A lysine on a helix of the bacterial quinol monooxygenase YgiN sat in the middle of this site, with hydrophobic residues beside it and a second lysine a turn away. The binder was an antibody Fv. Every statement about binding here was inferred from computed structures, and nothing was measured.

Target: MKSFLFTLAAAFLLMTTAPAAEAPYRHVVLFKFKDSASPEQVQDIEKAFGELATKIDTVKGYEWGINVSPEGLNDGFTHCFFVTFADKAGLEVYLPHAAHQEFVKQLKPLLDKVCVVDYVAK

Starting Fv: VH: QVQLVQSGAEVKKPGASVKVSCKAFGYNFIQYNIHWVRQAPGQGLEWVGWIDPLIGLTRYAQKFQGRVTMTRDTSISTAYMELSRLRSDDTAVYYCARAPDPSSDLAWDYWGQGTMVTVSS VL: DIQMTQSPSSVSASVGDRVTIACQASQSGDYVYNWYQQRPGKAPQLLIYKATNLHSGVPSRFSGSGSGTDFTLTINSLQPEDFATYYCQQSNDNSSTFGGGTKLEIK

Folding the sequences together gives this model.
Amino acid sequence: MKSFLFTLAAAFLLMTTAPAAEAPYRHVVLFKFKDSASPEQVQDIEKAFGELATKIDTVKGYEWGINVSPEGLNDGFTHCFFVTFADKAGLEVYLPHAAHQEFVKQLKPLLDKVCVVDYVAK
Amino acid sequence: QVQLVQSGAEVKKPGASVKVSCKAFGYNFIQYNIHWVRQAPGQGLEWVGWIDPLIGLTRYAQKFQGRVTMTRDTSISTAYMELSRLRSDDTAVYYCARAPDPSSDLAWDYWGQGTMVTVSS
Amino acid sequence: DIQMTQSPSSVSASVGDRVTIACQASQSGDYVYNWYQQRPGKAPQLLIYKATNLHSGVPSRFSGSGSGTDFTLTINSLQPEDFATYYCQQSNDNSSTFGGGTKLEIK
Repeated sequence: MKSFLFTLAAAFLLMTTAPAAEAPYRHVVLFKFKDSASPEQVQDIEKAFGELATKIDTVKGYEWGINVSPEGLNDGFTHCFFVTFADKAGLEVYLPHAAHQEFVKQLKPLLDKVCVVDYVAK
Repeated sequence: QVQLVQSGAEVKKPGASVKVSCKAFGYNFIQYNIHWVRQAPGQGLEWVGWIDPLIGLTRYAQKFQGRVTMTRDTSISTAYMELSRLRSDDTAVYYCARAPDPSSDLAWDYWGQGTMVTVSS
Repeated sequence: DIQMTQSPSSVSASVGDRVTIACQASQSGDYVYNWYQQRPGKAPQLLIYKATNLHSGVPSRFSGSGSGTDFTLTINSLQPEDFATYYCQQSNDNSSTFGGGTKLEIK
């Protein structure tokens, strides 16, 4: 009688320890700049975005590139910035962070449109 | 033509919540903060807070901390202000407002028409 | 807690008069100071920003002056459309505070 209850309790403990929080949280940002934005102004934004990875501790990975997609499905977006956090809490620190706020002030006058895709890696 | 169009008048009981909308026309919604200002009948102007529609960041006047929530829906260029646990002294016209230039957000020349919120038993 | 003390609370004047409205901030700092006009039943309209600058389309009979914590709106040669309520504002990225208002009435 006593051994059956102990065995069932051990099985429930093992089922509750599954690692659900290991998957990275990806924050993917596409920009289209205004036609009036100079190449120099765009380059300043490219540099400033890269600096966020060194200023905000929750950024675990960063890369970016120019959109070279040949399919004509890019809706005029030219830039992709790919930011990785350990989890959603990392994004919640990033968005209100003072460094990010300064970046957004620099970005807004130059920005035509933005598309953001957030996901948990599968 | 920049225009801010607000939702219609509301009548609420004490303890309820109200959500006021502000729909933007004629400009790129994500480029400008939306400020909220209220005015009780016969009284002056009182700043409630702002939202940055690009990132959803908010700043609230200390008086409203814990009772106000500002949100937005960028797909329909609309900002929202929700005020909870309403009291009779929350009776006011609520305005949304925007600065003339995205690089300067310290004065506001574009205002919504105002939304009257009446809190009474 | 910043307070903006605005005076007078009301003034009665005639067309053609010169009117001066004063505003005093309780604290100095990295703030800008603005003036708004509000007609009955209407939203506020920006008149003066950064203490001295006329907003686009504002008549030159309006002027702003002041520095530190003391600011003044002056209306030269009042017109019928100038009878309204006027508010000063102190503003930065974190907060904004309005004065109590000055109601300008026709004599």

Binder residues are marked HC (heavy chain) or LC (light chain) and numbered sequentially along each chain, not by an antibody scheme. Unmarked residues belong to the target.

The starting Fv served as the current lead for the first design, HC A107S, which changed a CDR-H3 alanine with no lasting target contact. Predicted binding was essentially unchanged. The serine found no partner either, so its hydroxyl probably had little to offer, and it was not kept.

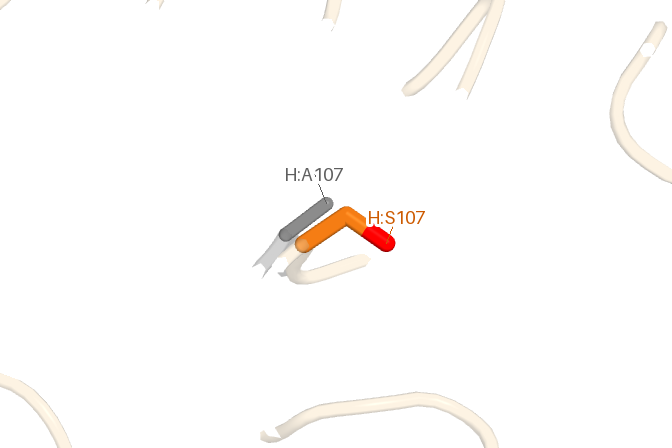
HC A107S, with the old side chain in gray and the new in orange; target residues, blue in other close-ups, are too distant to appear. Dashes in these pictures mark polar contacts in a single prediction; the text goes by what most predictions agree on, which may be fewer bonds.

HC N33I/L54W replaced a CDR-H1 asparagine hydrogen-bonded to K108 and a CDR-H2 leucine resting against K108 and L111. The result was a predicted loss. The tryptophan reached V104, L107, K108, L111 and V114, but the isoleucine made no stable contact, the pose shifted, and HC N28 and HC Q31 lost their hydrogen bonds to the target backbone. Wider hydrophobic contact apparently did not make up for the lost polar ones.

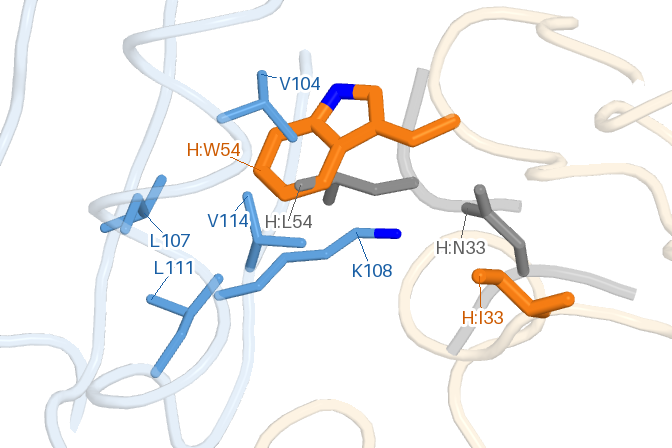
HC N33I/L54W with target V104, L107, K108, L111 and V114.

In HC Y32M/L57F, the original tyrosine only grazed K108, while the CDR-H2 leucine lay against P96 and Q101. The pair was predicted to impair binding. Both new residues kept the same partners, so the contacts did not explain the loss.

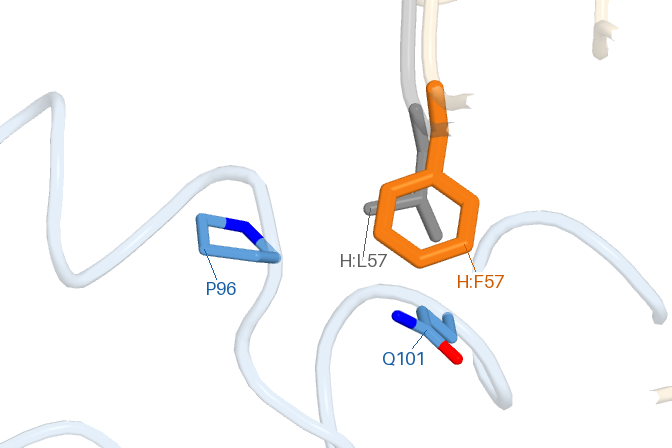
HC L57F beside target P96 and Q101.

HC L54N/L57V changed both CDR-H2 leucines, the first touching K108 and L111, the second P96 and Q101. A large predicted loss followed, and the complex could not be modelled reliably. A polar amide may have been a poor match for the nonpolar surface under HC 54.

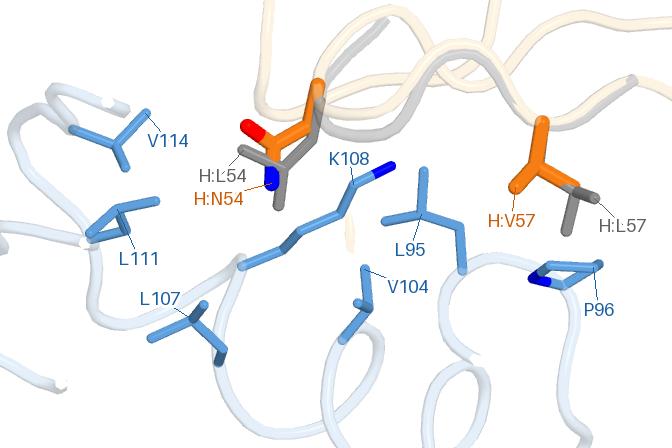
HC L54N/L57V overlaid on the earlier design's pose, with target residues including P96, K108 and L111.

Next came HC L57V alone, shortening the side chain that met P96 and Q101. It gave a predicted gain and became the current lead. Valine touched only P96, suggesting that a compact side chain fitted this edge of the site better. This also pointed to HC L54N as the likely problem in the previous pair.

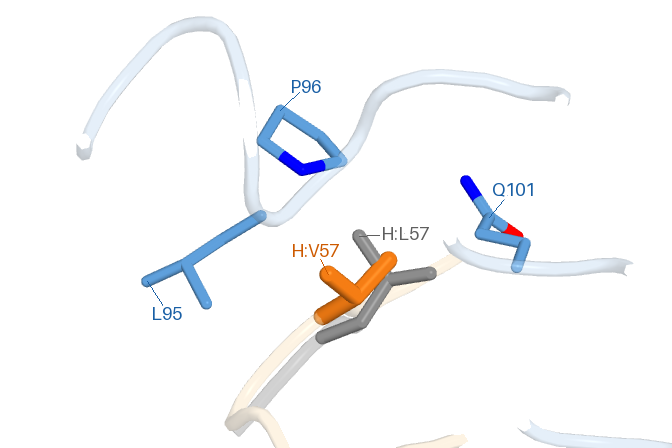
HC L57V near target L95, P96 and Q101.

HC L54V/LC D93E altered the leucine on K108 and a CDR-L3 aspartate that formed a salt bridge with K105 while lying near the like-charged E102. Together they were predicted to impair binding severely. No dependable pose emerged. Valine may have been too short to cover the lysine's aliphatic stem, although the longer glutamate could also have contributed.

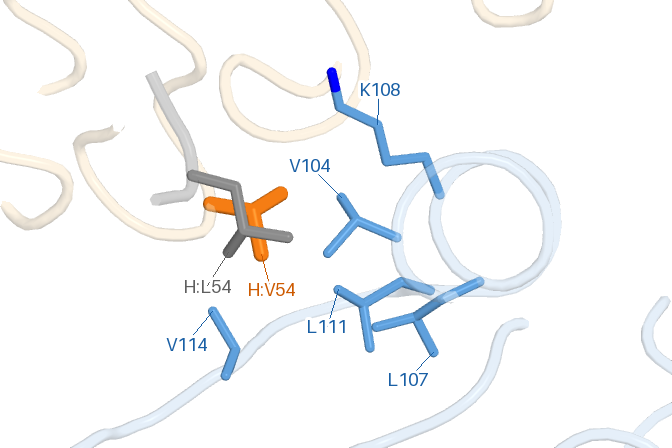
HC L54V with target V104, L107, K108, L111 and V114.

HC I30D changed a CDR-H1 isoleucine that lightly brushed K108, L111 and V114. The predicted loss was large, with no trustworthy placement of the Fv. A carboxylate is costly to desolvate beside hydrophobic residues, which may be why so light a contact mattered.

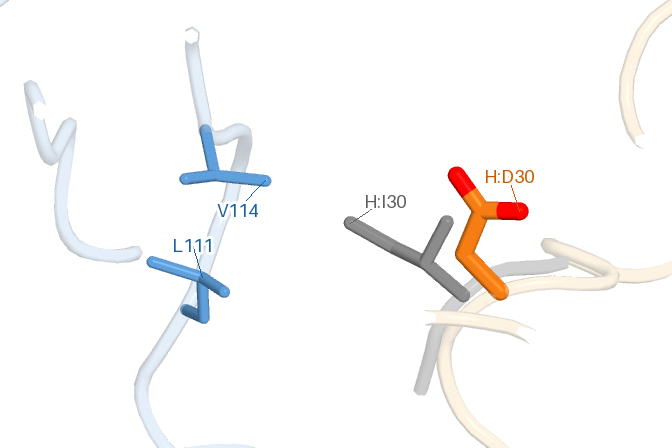
HC I30D near target L111 and V114.

HC I55F enlarged the CDR-H2 residue nestled against H100 and V104. Predicted binding stayed about level, so the current lead stood. The ring kept both partners and added L95 and V116, while HC L54 picked up V114. There seemed to be room for an aromatic, but the extra contacts brought no clear benefit.

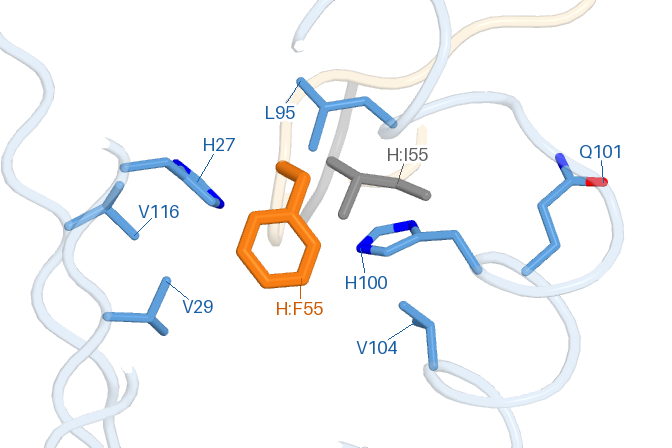
HC I55F among target residues including L95, H100, V104 and V116.

HC Q31F/D105N replaced a CDR-H1 glutamine hydrogen-bonded to the backbone of K108 and L111, along with a CDR-H3 aspartate that had no regular partner. This design was predicted to improve binding, and both mutations were carried forward. Phenylalanine lay against L111 and D112, and the asparagine stayed unengaged. HC N28 lost its bond to the D112 backbone, and LC D93 was no longer close to E102. Covering L111 plausibly helped, but so might reduced charge repulsion, and neither mutation was tried alone.

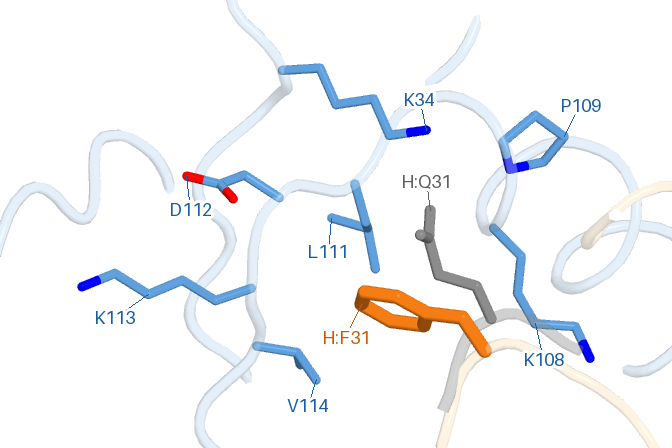
HC Q31F with target residues including K108, L111 and D112.

HC D52W put tryptophan in place of the CDR-H2 aspartate salt-bridged to K108. It produced a large predicted loss and no reliable complex. The likely cause was removing the lysine's countercharge while crowding its surroundings with a bulky ring.

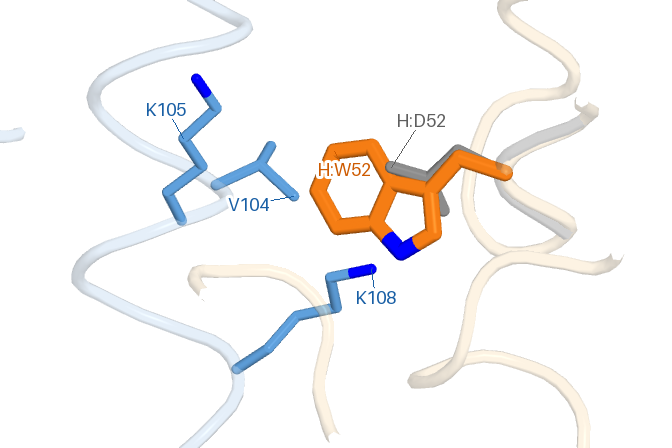
HC D52W overlaid on the earlier design's pose, with target V104, K105 and K108.

HC F31H swapped the ring lying on L111 and D112 for a more polar one. That was predicted to impair binding. Histidine hydrogen-bonded to the L111 backbone, and HC N28 regained its bond to the D112 backbone. Nonpolar contact therefore seemed worth more here than those hydrogen bonds.

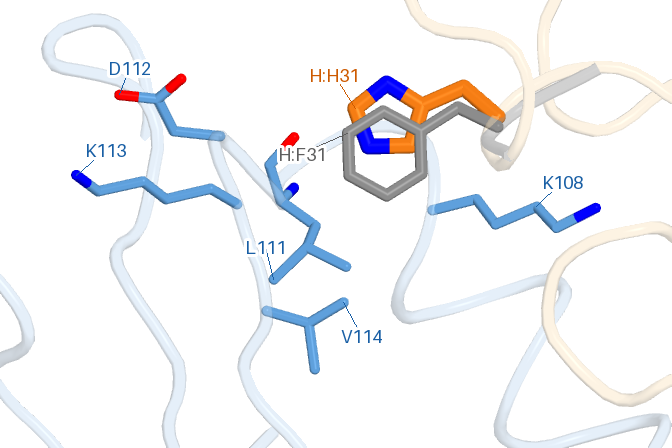
HC F31H beside target K108 and L111 through V114.

HC F31I/P100L changed that same phenylalanine on L111 and D112, plus a CDR-H3 proline without a persistent contact. A predicted gain made this the current lead. Isoleucine sat against K108 and L111, HC N28 recovered its D112 backbone bond, and HC S103 gained one to the K105 backbone. The smaller hydrophobe may have allowed packing and hydrogen bonding together. The new leucine did not engage the target, but removing proline could have reshaped the loop, so the credit could not be divided.

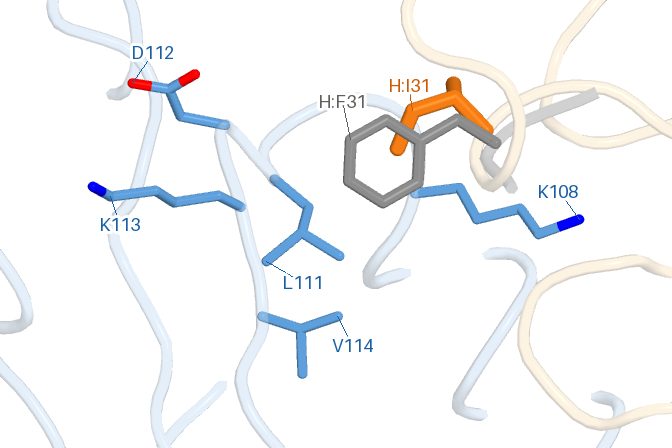
HC F31I beside target K108 and L111 through V114.

HC S104D/LC S95P replaced a serine in each CDR3, neither in regular contact with the target. There was no appreciable change in predicted binding, and the pair was left behind. The new residues also lacked partners, which probably explained the tolerance.

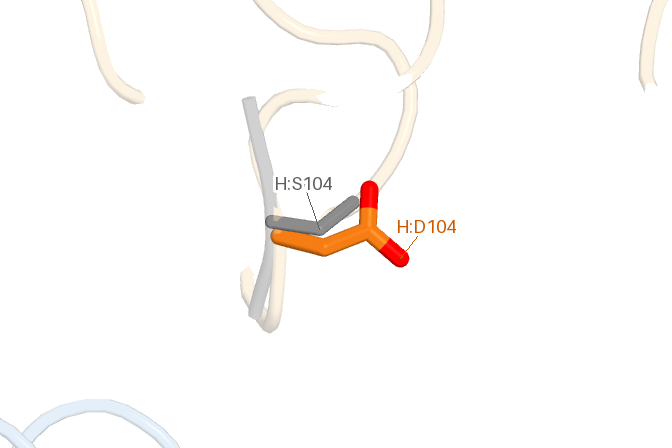
HC S104D, with no target residue near enough to draw.

In HC I30N/N33G, the old isoleucine skimmed K108 and V114, and the old asparagine hydrogen-bonded to K108. The design suffered a large predicted loss. HC N30 only brushed V114, glycine offered no bond to K108, and the L111 contact passed from HC I31 to HC L54. Both changes echoed earlier losses, one making HC 30 polar and the other removing a K108 partner, so either could have been responsible.

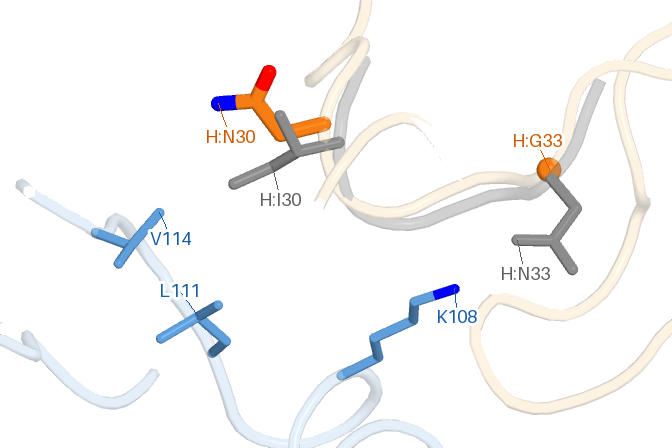
HC I30N/N33G with target K108, L111 and V114.

HC Y32A/I55L changed a tyrosine that by then had no consistent target contact and the isoleucine on H100 and V104. It was predicted to impair binding greatly, leaving no credible pose to inspect. Since HC 55 had tolerated phenylalanine and both designs lacking HC Y32 lost ground, the tyrosine may have supported CDR-H1, though no design isolated it.

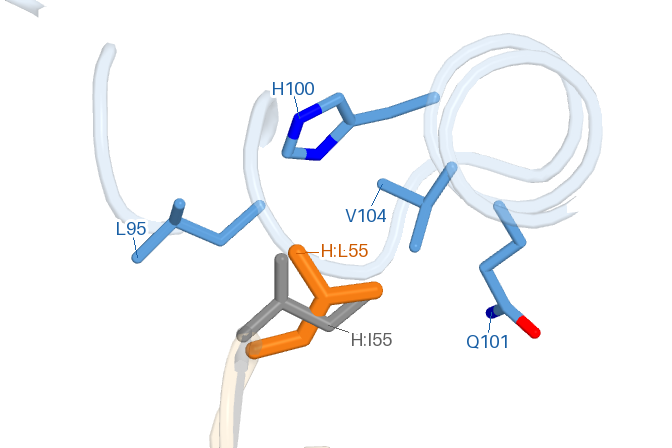
HC I55L with target L95, H100, Q101 and V104.

HC V57Y/LC D93E enlarged the valine on P96 and lengthened the aspartate paired with K105. The outcome was a large predicted loss. Tyrosine touched P96 and Q101, and glutamate kept the salt bridge, so the contacts gave no clear reason. Both an aromatic at HC 57 and LC D93E had appeared in earlier losing pairs, leaving each suspect.

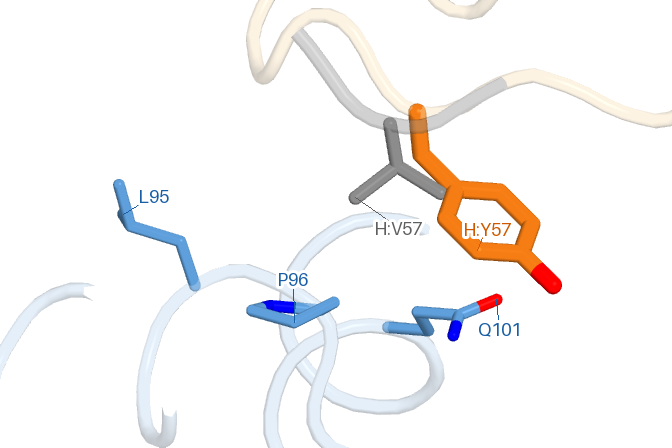
HC V57Y near target L95, P96 and Q101.

HC D52E added a methylene to the aspartate salt-bridged to K108. It was predicted to impair binding. The bridge survived, which suggested that reach and geometry mattered as well as charge.

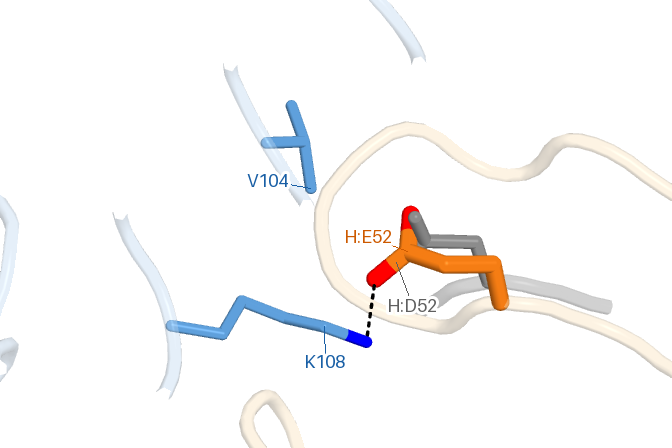
HC D52E with target V104 and K108.

The best design overall carried HC Q31I/L57V/P100L/D105N relative to the start. It showed a large predicted gain over that Fv, with a confidently modelled interface.

Final Fv: VH: QVQLVQSGAEVKKPGASVKVSCKAFGYNFIIYNIHWVRQAPGQGLEWVGWIDPLIGVTRYAQKFQGRVTMTRDTSISTAYMELSRLRSDDTAVYYCARALDPSSNLAWDYWGQGTMVTVSS VL: DIQMTQSPSSVSASVGDRVTIACQASQSGDYVYNWYQQRPGKAPQLLIYKATNLHSGVPSRFSGSGSGTDFTLTINSLQPEDFATYYCQQSNDNSSTFGGGTKLEIK

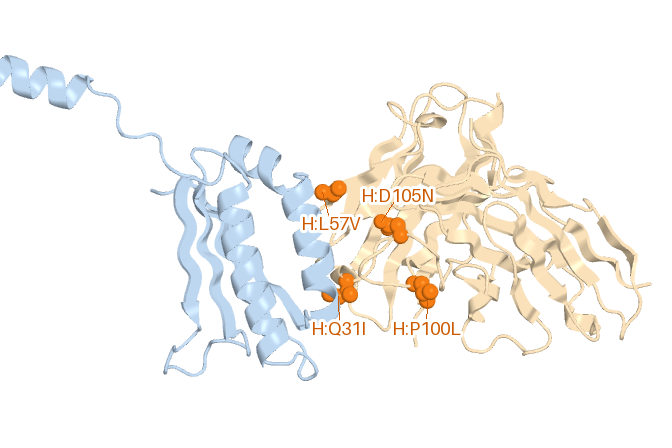
The final complex, with the target in pale blue, the binder in pale orange and side chains that differ from the start as orange spheres.

Taken together, the predictions favored a binder that surrounded K108, with a short carboxylate at HC 52, a hydrogen-bonding asparagine at HC 33, and nonpolar packing from HC I31, HC L54 and HC P102. Toward L111 and V114, they preferred hydrophobic side chains at HC 30 and HC 31. Isoleucine or phenylalanine at HC 55 covered H100 and V104, and a compact valine at HC 57 suited P96. Around this core, LC D93 paired with K105, while HC S103 and HC N28 hydrogen-bonded to the backbone of K105 and D112, respectively.

The predictions argued against lengthening or removing the acid at HC 52 and against polar residues at HC 30 or HC 31. On the less certain evidence of paired mutations, they also disfavored aromatics at HC 57, glutamate at LC 93, and replacing HC Y32, HC N33 or HC L54. Touching more of the target was not enough for a predicted gain, and the favored side chains were those that fitted while leaving the salt bridges to both lysines intact.